User: The target is the bacterial 50S ribosomal protein L7 serine acetyltransferase.

Target sequence: MFGMKVNEQITLKILEVHDTEALFNLVNRSRNSLREWLPWVDATEQSSDTRAFIKRGLLQFADGNGFQCGIWYGGTLVGVIGLHEINHMHRKTSLGYYLDKQYEGHGIMTQAVEALIKYCFDEIDLNRIEISVAVNNEKSQAIPERLGFTREGMLRDNELLNGIYSSSYIYSLLKSEFNEG

Starting minibinder: MEFKLLSGEDLRKQRKLFRRAQRENENVEVLPVRAEGNSVETIIRVDRGYKVLRVDIEDGERKYFLEDSDEEYE

Backbone model:
């Protein structure tokens, strides 16, 4: 399986077409909270939309350009974490993630992001990891802040969210700053 | 079940083989990614059947293949 065991409760696995219904159900049960921050949520109306997302992630993986993993907590799909792109020339990438609201407050996303960072630095041999987070999304901002990222600045009017432009903070972590165990 | 990961070099070699499949075919679709023995396999539907993009990740030697497959895939 392409993926990693984070601990006894948390596993990251590449999303496959057979995960379509589990992921669509996750989006549906968390739709109201996810749509606050994720502009694509309203367009996810049928399981075929989720299947298309998963297939784009598989094409991305084949191209050596990133991937999208499901976050599995106790055997339940509770979130997604992935790499948007891998720039092999400049040795950098950016992360994206979201979690089912019902599973917030368990440290799941922090541990998932930390595990993926370790993979990026140790196995892919990247130098720089970026996280872009809406300026009003304090829960999502807490992840890079907890993990020691530097907030480098703000992208003004970076996304159109529910008819209103939203700015994003840009966080980064360098390999030289990564804590090794 | 054992989990498998790819190194940066593995990903770059995989990219090269995948882009070759894309250049040689009008239509390319990625199907399941799976681990088989000591390999990570990416199943690719192409114009005339299927190819397997395989990365062998153990035994101290990394090998990379793009091979035709006679199997049917979902």
């Amino acid at each position: 399986m392409f993926g990693m065991k984070v601990n006894e409760q948390i596993t990251l696995k590449i999303l496959e077409v057979h995960d379509t219904e589990a992921l669509f159900n996750l989006v549906n049960r968390s739709r109201n909270s996810l749509r606050e921050w994720l502009p694509w949520v309203d367009a996810t109306e049928q399981s075929s939309d989720t299947r298309a997302f998963i297939k784009r992630g598989l094409l991305q993986f084949a191209d050596g350009n990133g991937f999208q993993c499901g976050i599995w907590y106790g055997g339940t799909l509770v979130g997604v974490i992935g790499l948007h792109e891998i720039n092999h020339m400049h040795r950098k990438t950016s992360l994206g993630y979201y979690l089912d609201k019902q599973y917030e407050g368990h440290g799941i996303m922090t541990q998932a992001v930390e595990a993926l960072i370790k993979y990026c630095f140790d196995e892919i041999d990247l130098n720089r990891i970026e996280i872009s987070v809406a300026v009003n999304n304090e829960k999502s901002q807490a992840i890079p802040e907890r993990l020691g990222f530097t907030r480098e600045g703000m992208l003004r009017d970076n996304e159109l969210l529910n008819g209103i432009y939203s700015s994003s903070y840009i966080y980064s972590l360098l390999k030289s700053e990564f804590n090794e165990g | 079940m054992e989990f498998k990961l790819l190194s940066g070099e593995d990903l770059r070699k995989q990219r090269k083989l995948f882009r070759r499949a894309q250049r040689e075919n009008e239509n390319v679709e990625v199907l399941p990614v799976r681990a088989e023995g000591n390999s990570v396999e990416t199943i690719i539907r192409v114009d005339r059947g299927y190819k397997v993009l395989r990365v062998d990740i153990e035994d101290g030697e990394r090998k990379y293949f793009l091979e035709d497959s006679d199997e049917e895939y979902e």

Model: All structures and binding outcomes here are computer predictions, not measurements.

User: The first design changes the binder with F3L, K4I and F18H. Phe3 lies against the target's Met1, Gly3, Met4, Thr11 and Lys13, Lys4 pairs its backbone with Met1 and Gly3, and Phe18 rests on Ala62 and Asp63. What happens?

Model: Together they are predicted to diminish binding sharply. Ile4 and His18 keep the old contacts, but Leu3 trades Met1 and Thr11 for Lys5, and the binder's Arg12, Arg15 and Ala35 lose contacts. Smaller rings or side chains may fit less snugly, though no single change can be blamed.

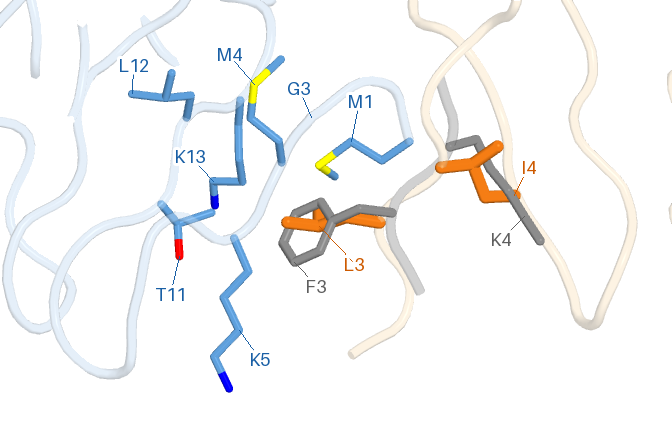
F3L and K4I near the target's Met1, Gly3 and Met4, with old side chains gray, new ones orange and target residues blue. Dashes in these pictures mark polar contacts in a single prediction; only those that persist from model to model count as bonds in the text.

User: What about R15W? In the binder's first helix, Arg15 touches the target's Asp63 and hydrogen-bonds to its backbone.

Model: Predicted binding diminishes greatly, and no reliable complex emerges. A rigid, neutral indole probably cannot replace a flexible, positive side chain beside this acidic residue.

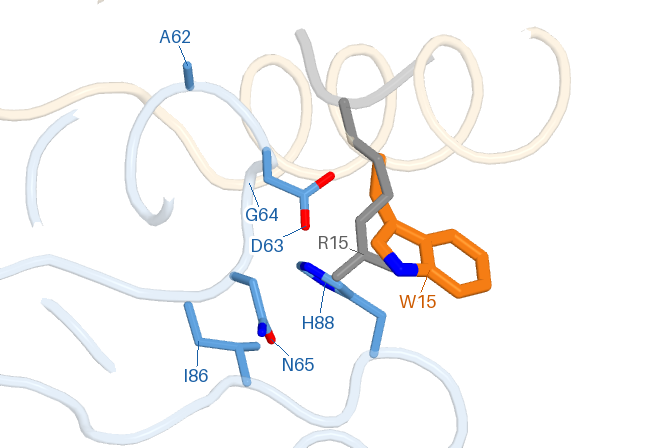
R15W beside the target's Asp63 and His88.

User: And G8Y? Gly8, in the same helix, makes a backbone hydrogen bond with the target's Glu123.

Model: This is predicted to diminish binding. Tyr8 keeps the bond and reaches the target's His88 and Ile124, but the binder's Arg12 leaves His88 and Arg15 loses its hydrogen bond. Added bulk seems to displace useful neighbors.

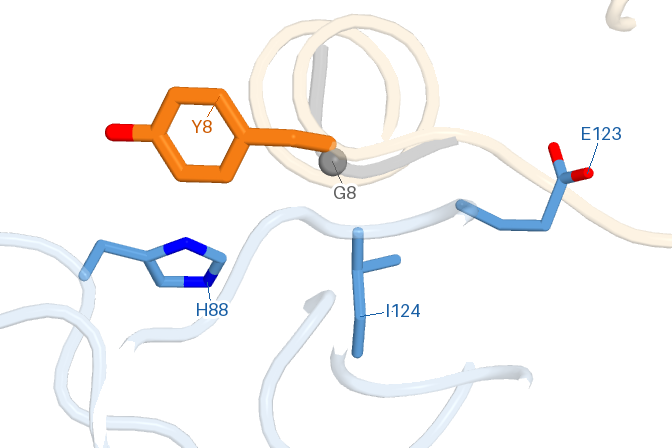
G8Y with the target's His88, Glu123 and Ile124.

User: Next come S7R, R12F and R15E. Ser7 grazes the target's Glu123 and Ile124, Arg12 leans on His88, and Arg15 holds Asp63.

Model: The trio is predicted to diminish binding severely, leaving no dependable placement. Glu15 could repel Asp63, but the other changes may contribute.

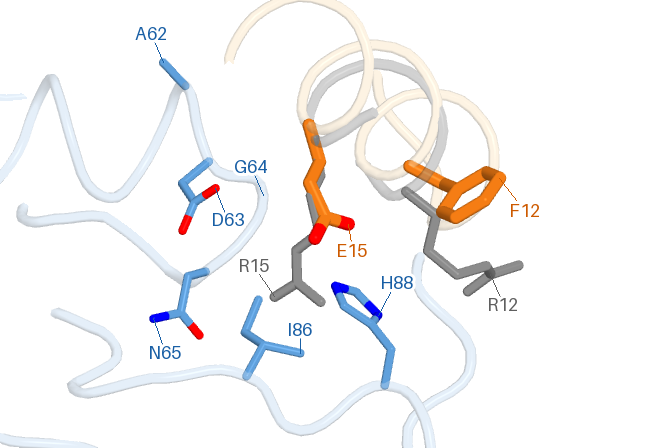
R15E and R12F near the target's Asp63 and His88.

User: How do S7A, F18V and A35N fare? Ser7 skims the target's Glu123 and Ile124, Phe18 covers Ala62 and Asp63, and Ala35, on the binder's first strand, meets Met1.

Model: Binding is expected to diminish steeply, with the bound arrangement uncertain. Valine covers less surface and suits helices poorly, which is one possible cause among these changes.

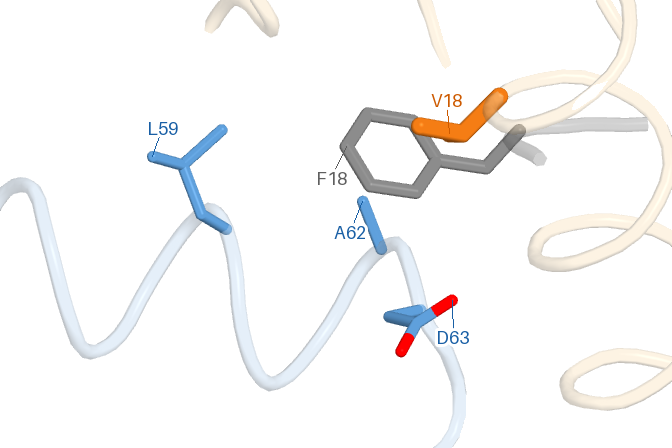
F18V beside the target's Leu59, Ala62 and Asp63.

User: What does R19N do? The binder's Arg19 forms a salt bridge with the target's Asp63.

Model: It is predicted to diminish binding greatly. Short, neutral Asn19 hardly reaches Asp63, while the binder's Arg15 loses its hydrogen bond there and touches His88. Positive charge and reach both appear to matter.

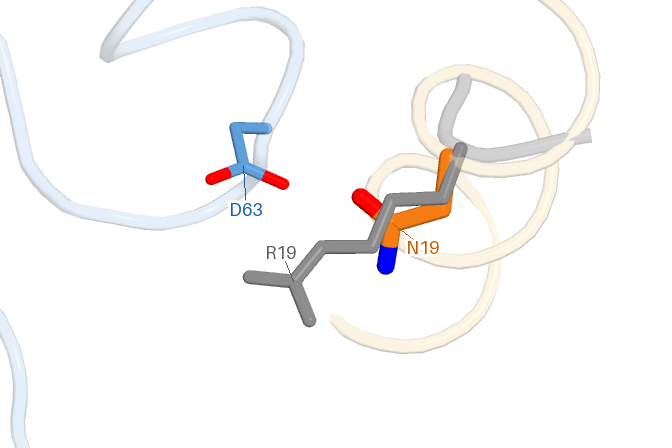
R19N opposite the target's Asp63.

User: Consider F3L, L11V and V28A. Phe3 lies along the target's N-terminal residues, helical Leu11 contacts Gly64 and Ile124, and Val28, in a loop, brushes Leu59.

Model: The prediction is heavily diminished binding, without a trustworthy pose. All three side chains shrink, so lost nonpolar packing is a plausible shared cause.

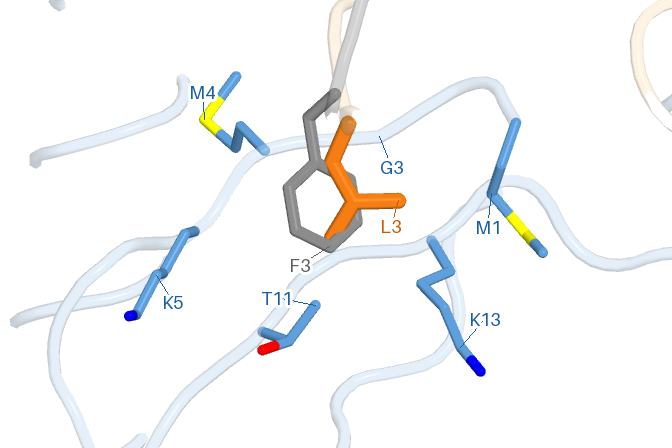
F3L with the target's Met1, Met4, Thr11 and Lys13.

User: And L11S alone, replacing the leucine against the target's Gly64 and Ile124?

Model: That is predicted to diminish binding drastically. Ser11 only skims Gly64 and His88, suggesting that this spot needs a substantial hydrophobic side chain.

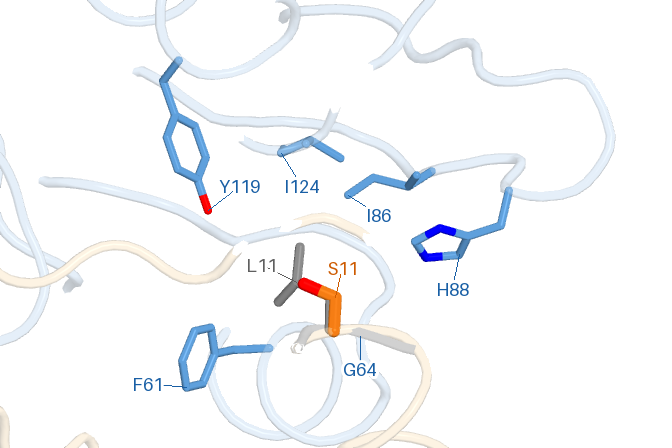
L11S among the target's Phe61, Gly64, His88 and Ile124.

User: What about L5R with L11F? Leu5, in the binder's opening loop, touches the target's Phe2, Gly3, Met4 and Tyr119, while Leu11 meets Gly64 and Ile124.

Model: The pair is predicted to boost binding and becomes the running best. Phe11 adds the target's Phe2, Phe61 and Phe67 to its contacts, apparently filling an aromatic pocket. Arg5 stays on Met4 and Tyr119, hydrogen-bonds to Gly3's backbone and forms a salt bridge with Glu123. Either change, or both, could be responsible.

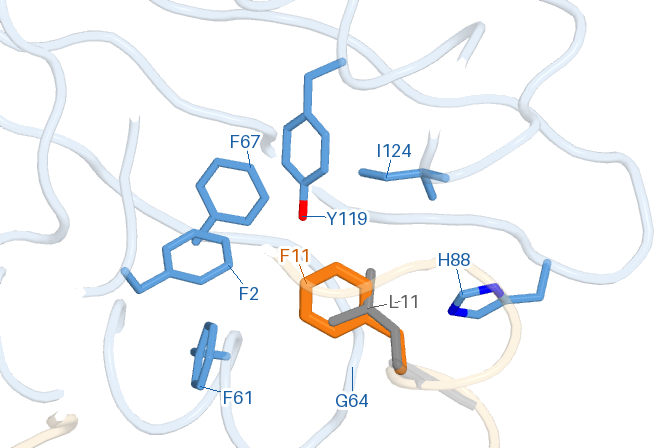
L11F among the target's Phe2, Phe61, Phe67 and Ile124.

User: On that background, take G8K and V30M. Gly8 bonds to the backbone of the target's Glu123, and Val30, on the first strand, now contacts Leu58, Leu59 and Ala62.

Model: Predicted binding diminishes sharply, and the binder finds no convincing position. Lysine may crowd position 8, as tyrosine seemed to, or methionine may fit worse than compact valine.

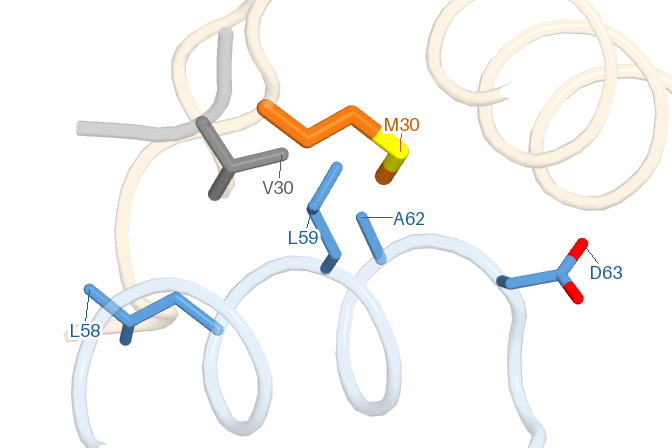
V30M, laid onto the earlier design's pose, near the target's Leu58, Leu59 and Ala62.

User: How about L6Y, E29I and A35L? Leu6 nestles against the target's Phe2 and Phe61 with a backbone hydrogen bond to Tyr119, Glu29 forms a salt bridge with Lys55, and Ala35 touches Met1.

Model: Binding is predicted to stay about level, so these are not kept. Tyr6 and Leu35 preserve the old contacts, while Ile29 loses the bridge. That bridge may be dispensable, or offset by gains such as the binder's Phe11 reaching the target's Ile86.

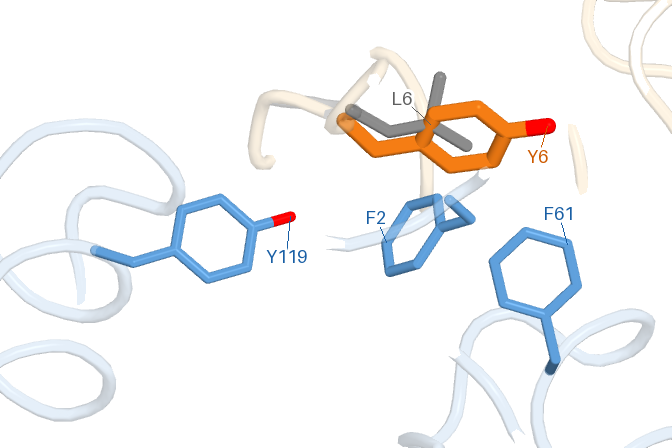
L6Y with the target's Phe2, Phe61 and Tyr119.

User: Now K4I, V40L and T42I. Lys4 pairs its backbone with the target's Met1 and Gly3. On the binder's second strand, Val40 touches Phe61, and Thr42 lightly brushes Phe61 and Ala62.

Model: These are predicted to boost binding, and all three join the running best. Ile4 keeps the backbone pairing, Leu40 adds Phe2, and Ile42 settles against Phe61 and Ala62. Fuller hydrophobic coverage probably outweighs the loss of binder Arg5's hydrogen bond and of Gln14's and Val30's contacts with Ala62, though credit cannot be divided.

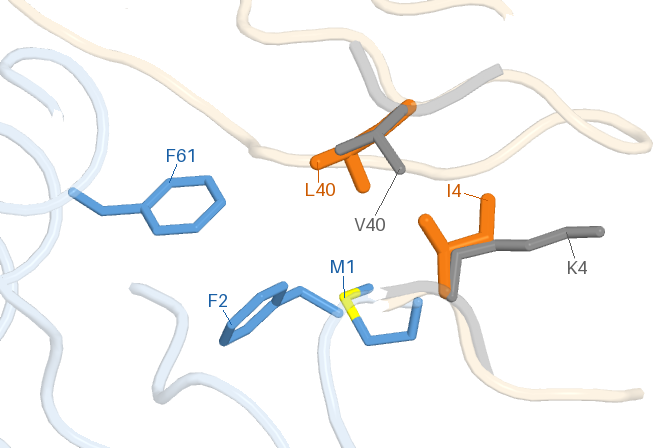
K4I and V40L near the target's Met1, Phe2 and Phe61.

User: And P32K? Pro32, on the binder's first strand, makes only glancing contact with the target's Glu16.

Model: A boost in binding is predicted, making this the running best. Lys32 also scarcely touches Glu16, although the binder's Phe18 gains Leu59. The contacts explain little; perhaps removing proline relaxes the strand.

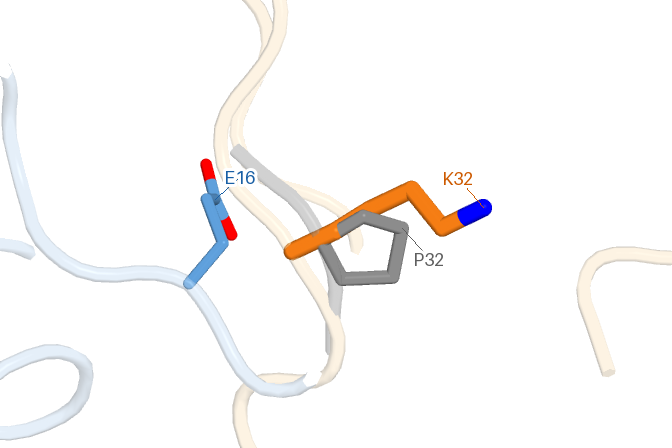
P32K near the target's Glu16.

User: What of R34V? The binder's Arg34 also just grazes the target's Glu16.

Model: Predicted binding is essentially unchanged, and Arg34 stays. Val34 has no lasting target contact, so this position probably contributes little.

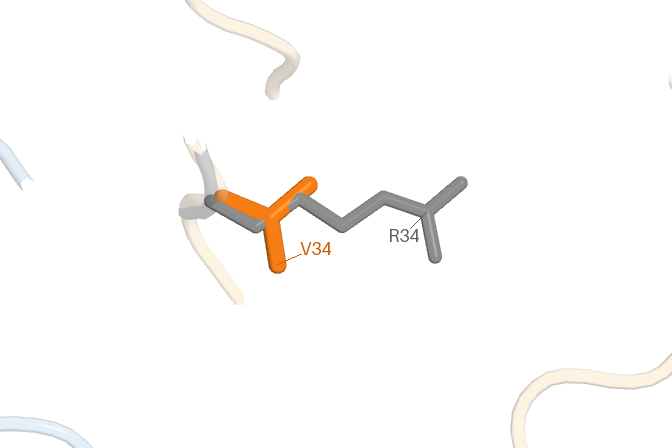
R34V, with no target residue close enough to be drawn.

User: And K32D, reversing the charge that sits loosely by the target's Glu16?

Model: Binding is predicted to hold roughly steady, so Lys32 remains. Asp32 puts like charges close together, and the binder's Val33 loses a backbone hydrogen bond to Glu16. This tolerance suggests that the earlier gain came from removing proline rather than adding positive charge.

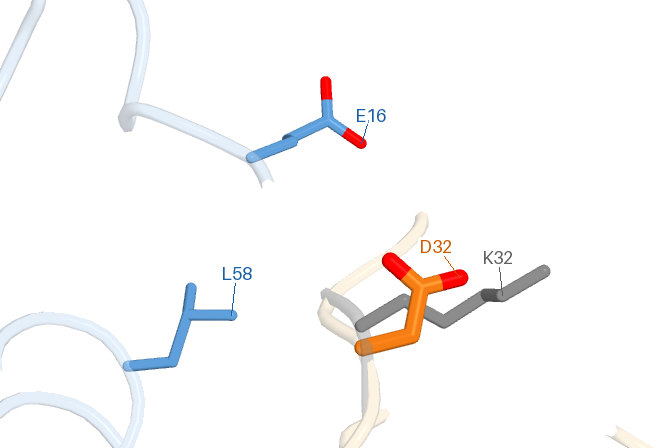
K32D near the target's Glu16 and Leu58.

User: Which design is best overall, and what does this target want?

Model: The best carries K4I, L5R, L11F, P32K, V40L and T42I, which together are predicted to boost binding greatly over the start.

Its sequence: MEFIRLSGEDFRKQRKLFRRAQRENENVEVLKVRAEGNSLEIIIRVDRGYKVLRVDIEDGERKYFLEDSDEEYE

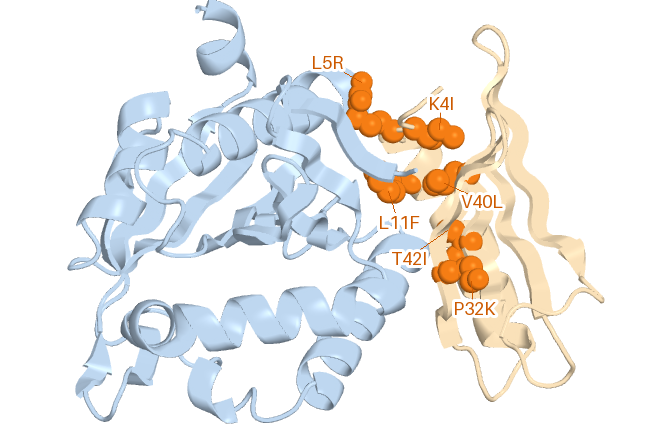
The final complex, with the target pale blue, the binder pale orange and side chains that differ from the start as orange spheres.

The predictions favor hydrophobic coverage around the target's Phe2 and Phe61, with phenylalanine at binder position 11, supported by Leu6, Leu40 and Ile42. The binder's opening loop pairs its backbone with the target's Met1 and Gly3, while Arg5 reaches Glu123. Long, positive side chains are favored at binder positions 15 and 19, facing the target's Asp63. Phe3, Phe18 and Val30 are prudent to keep, although none was changed alone.

The predictions disfavor bulk at binder position 8, a small polar residue at 11, replacing either arginine that faces Asp63, and proline at 32. Charge at 32 and 34 appears to matter little.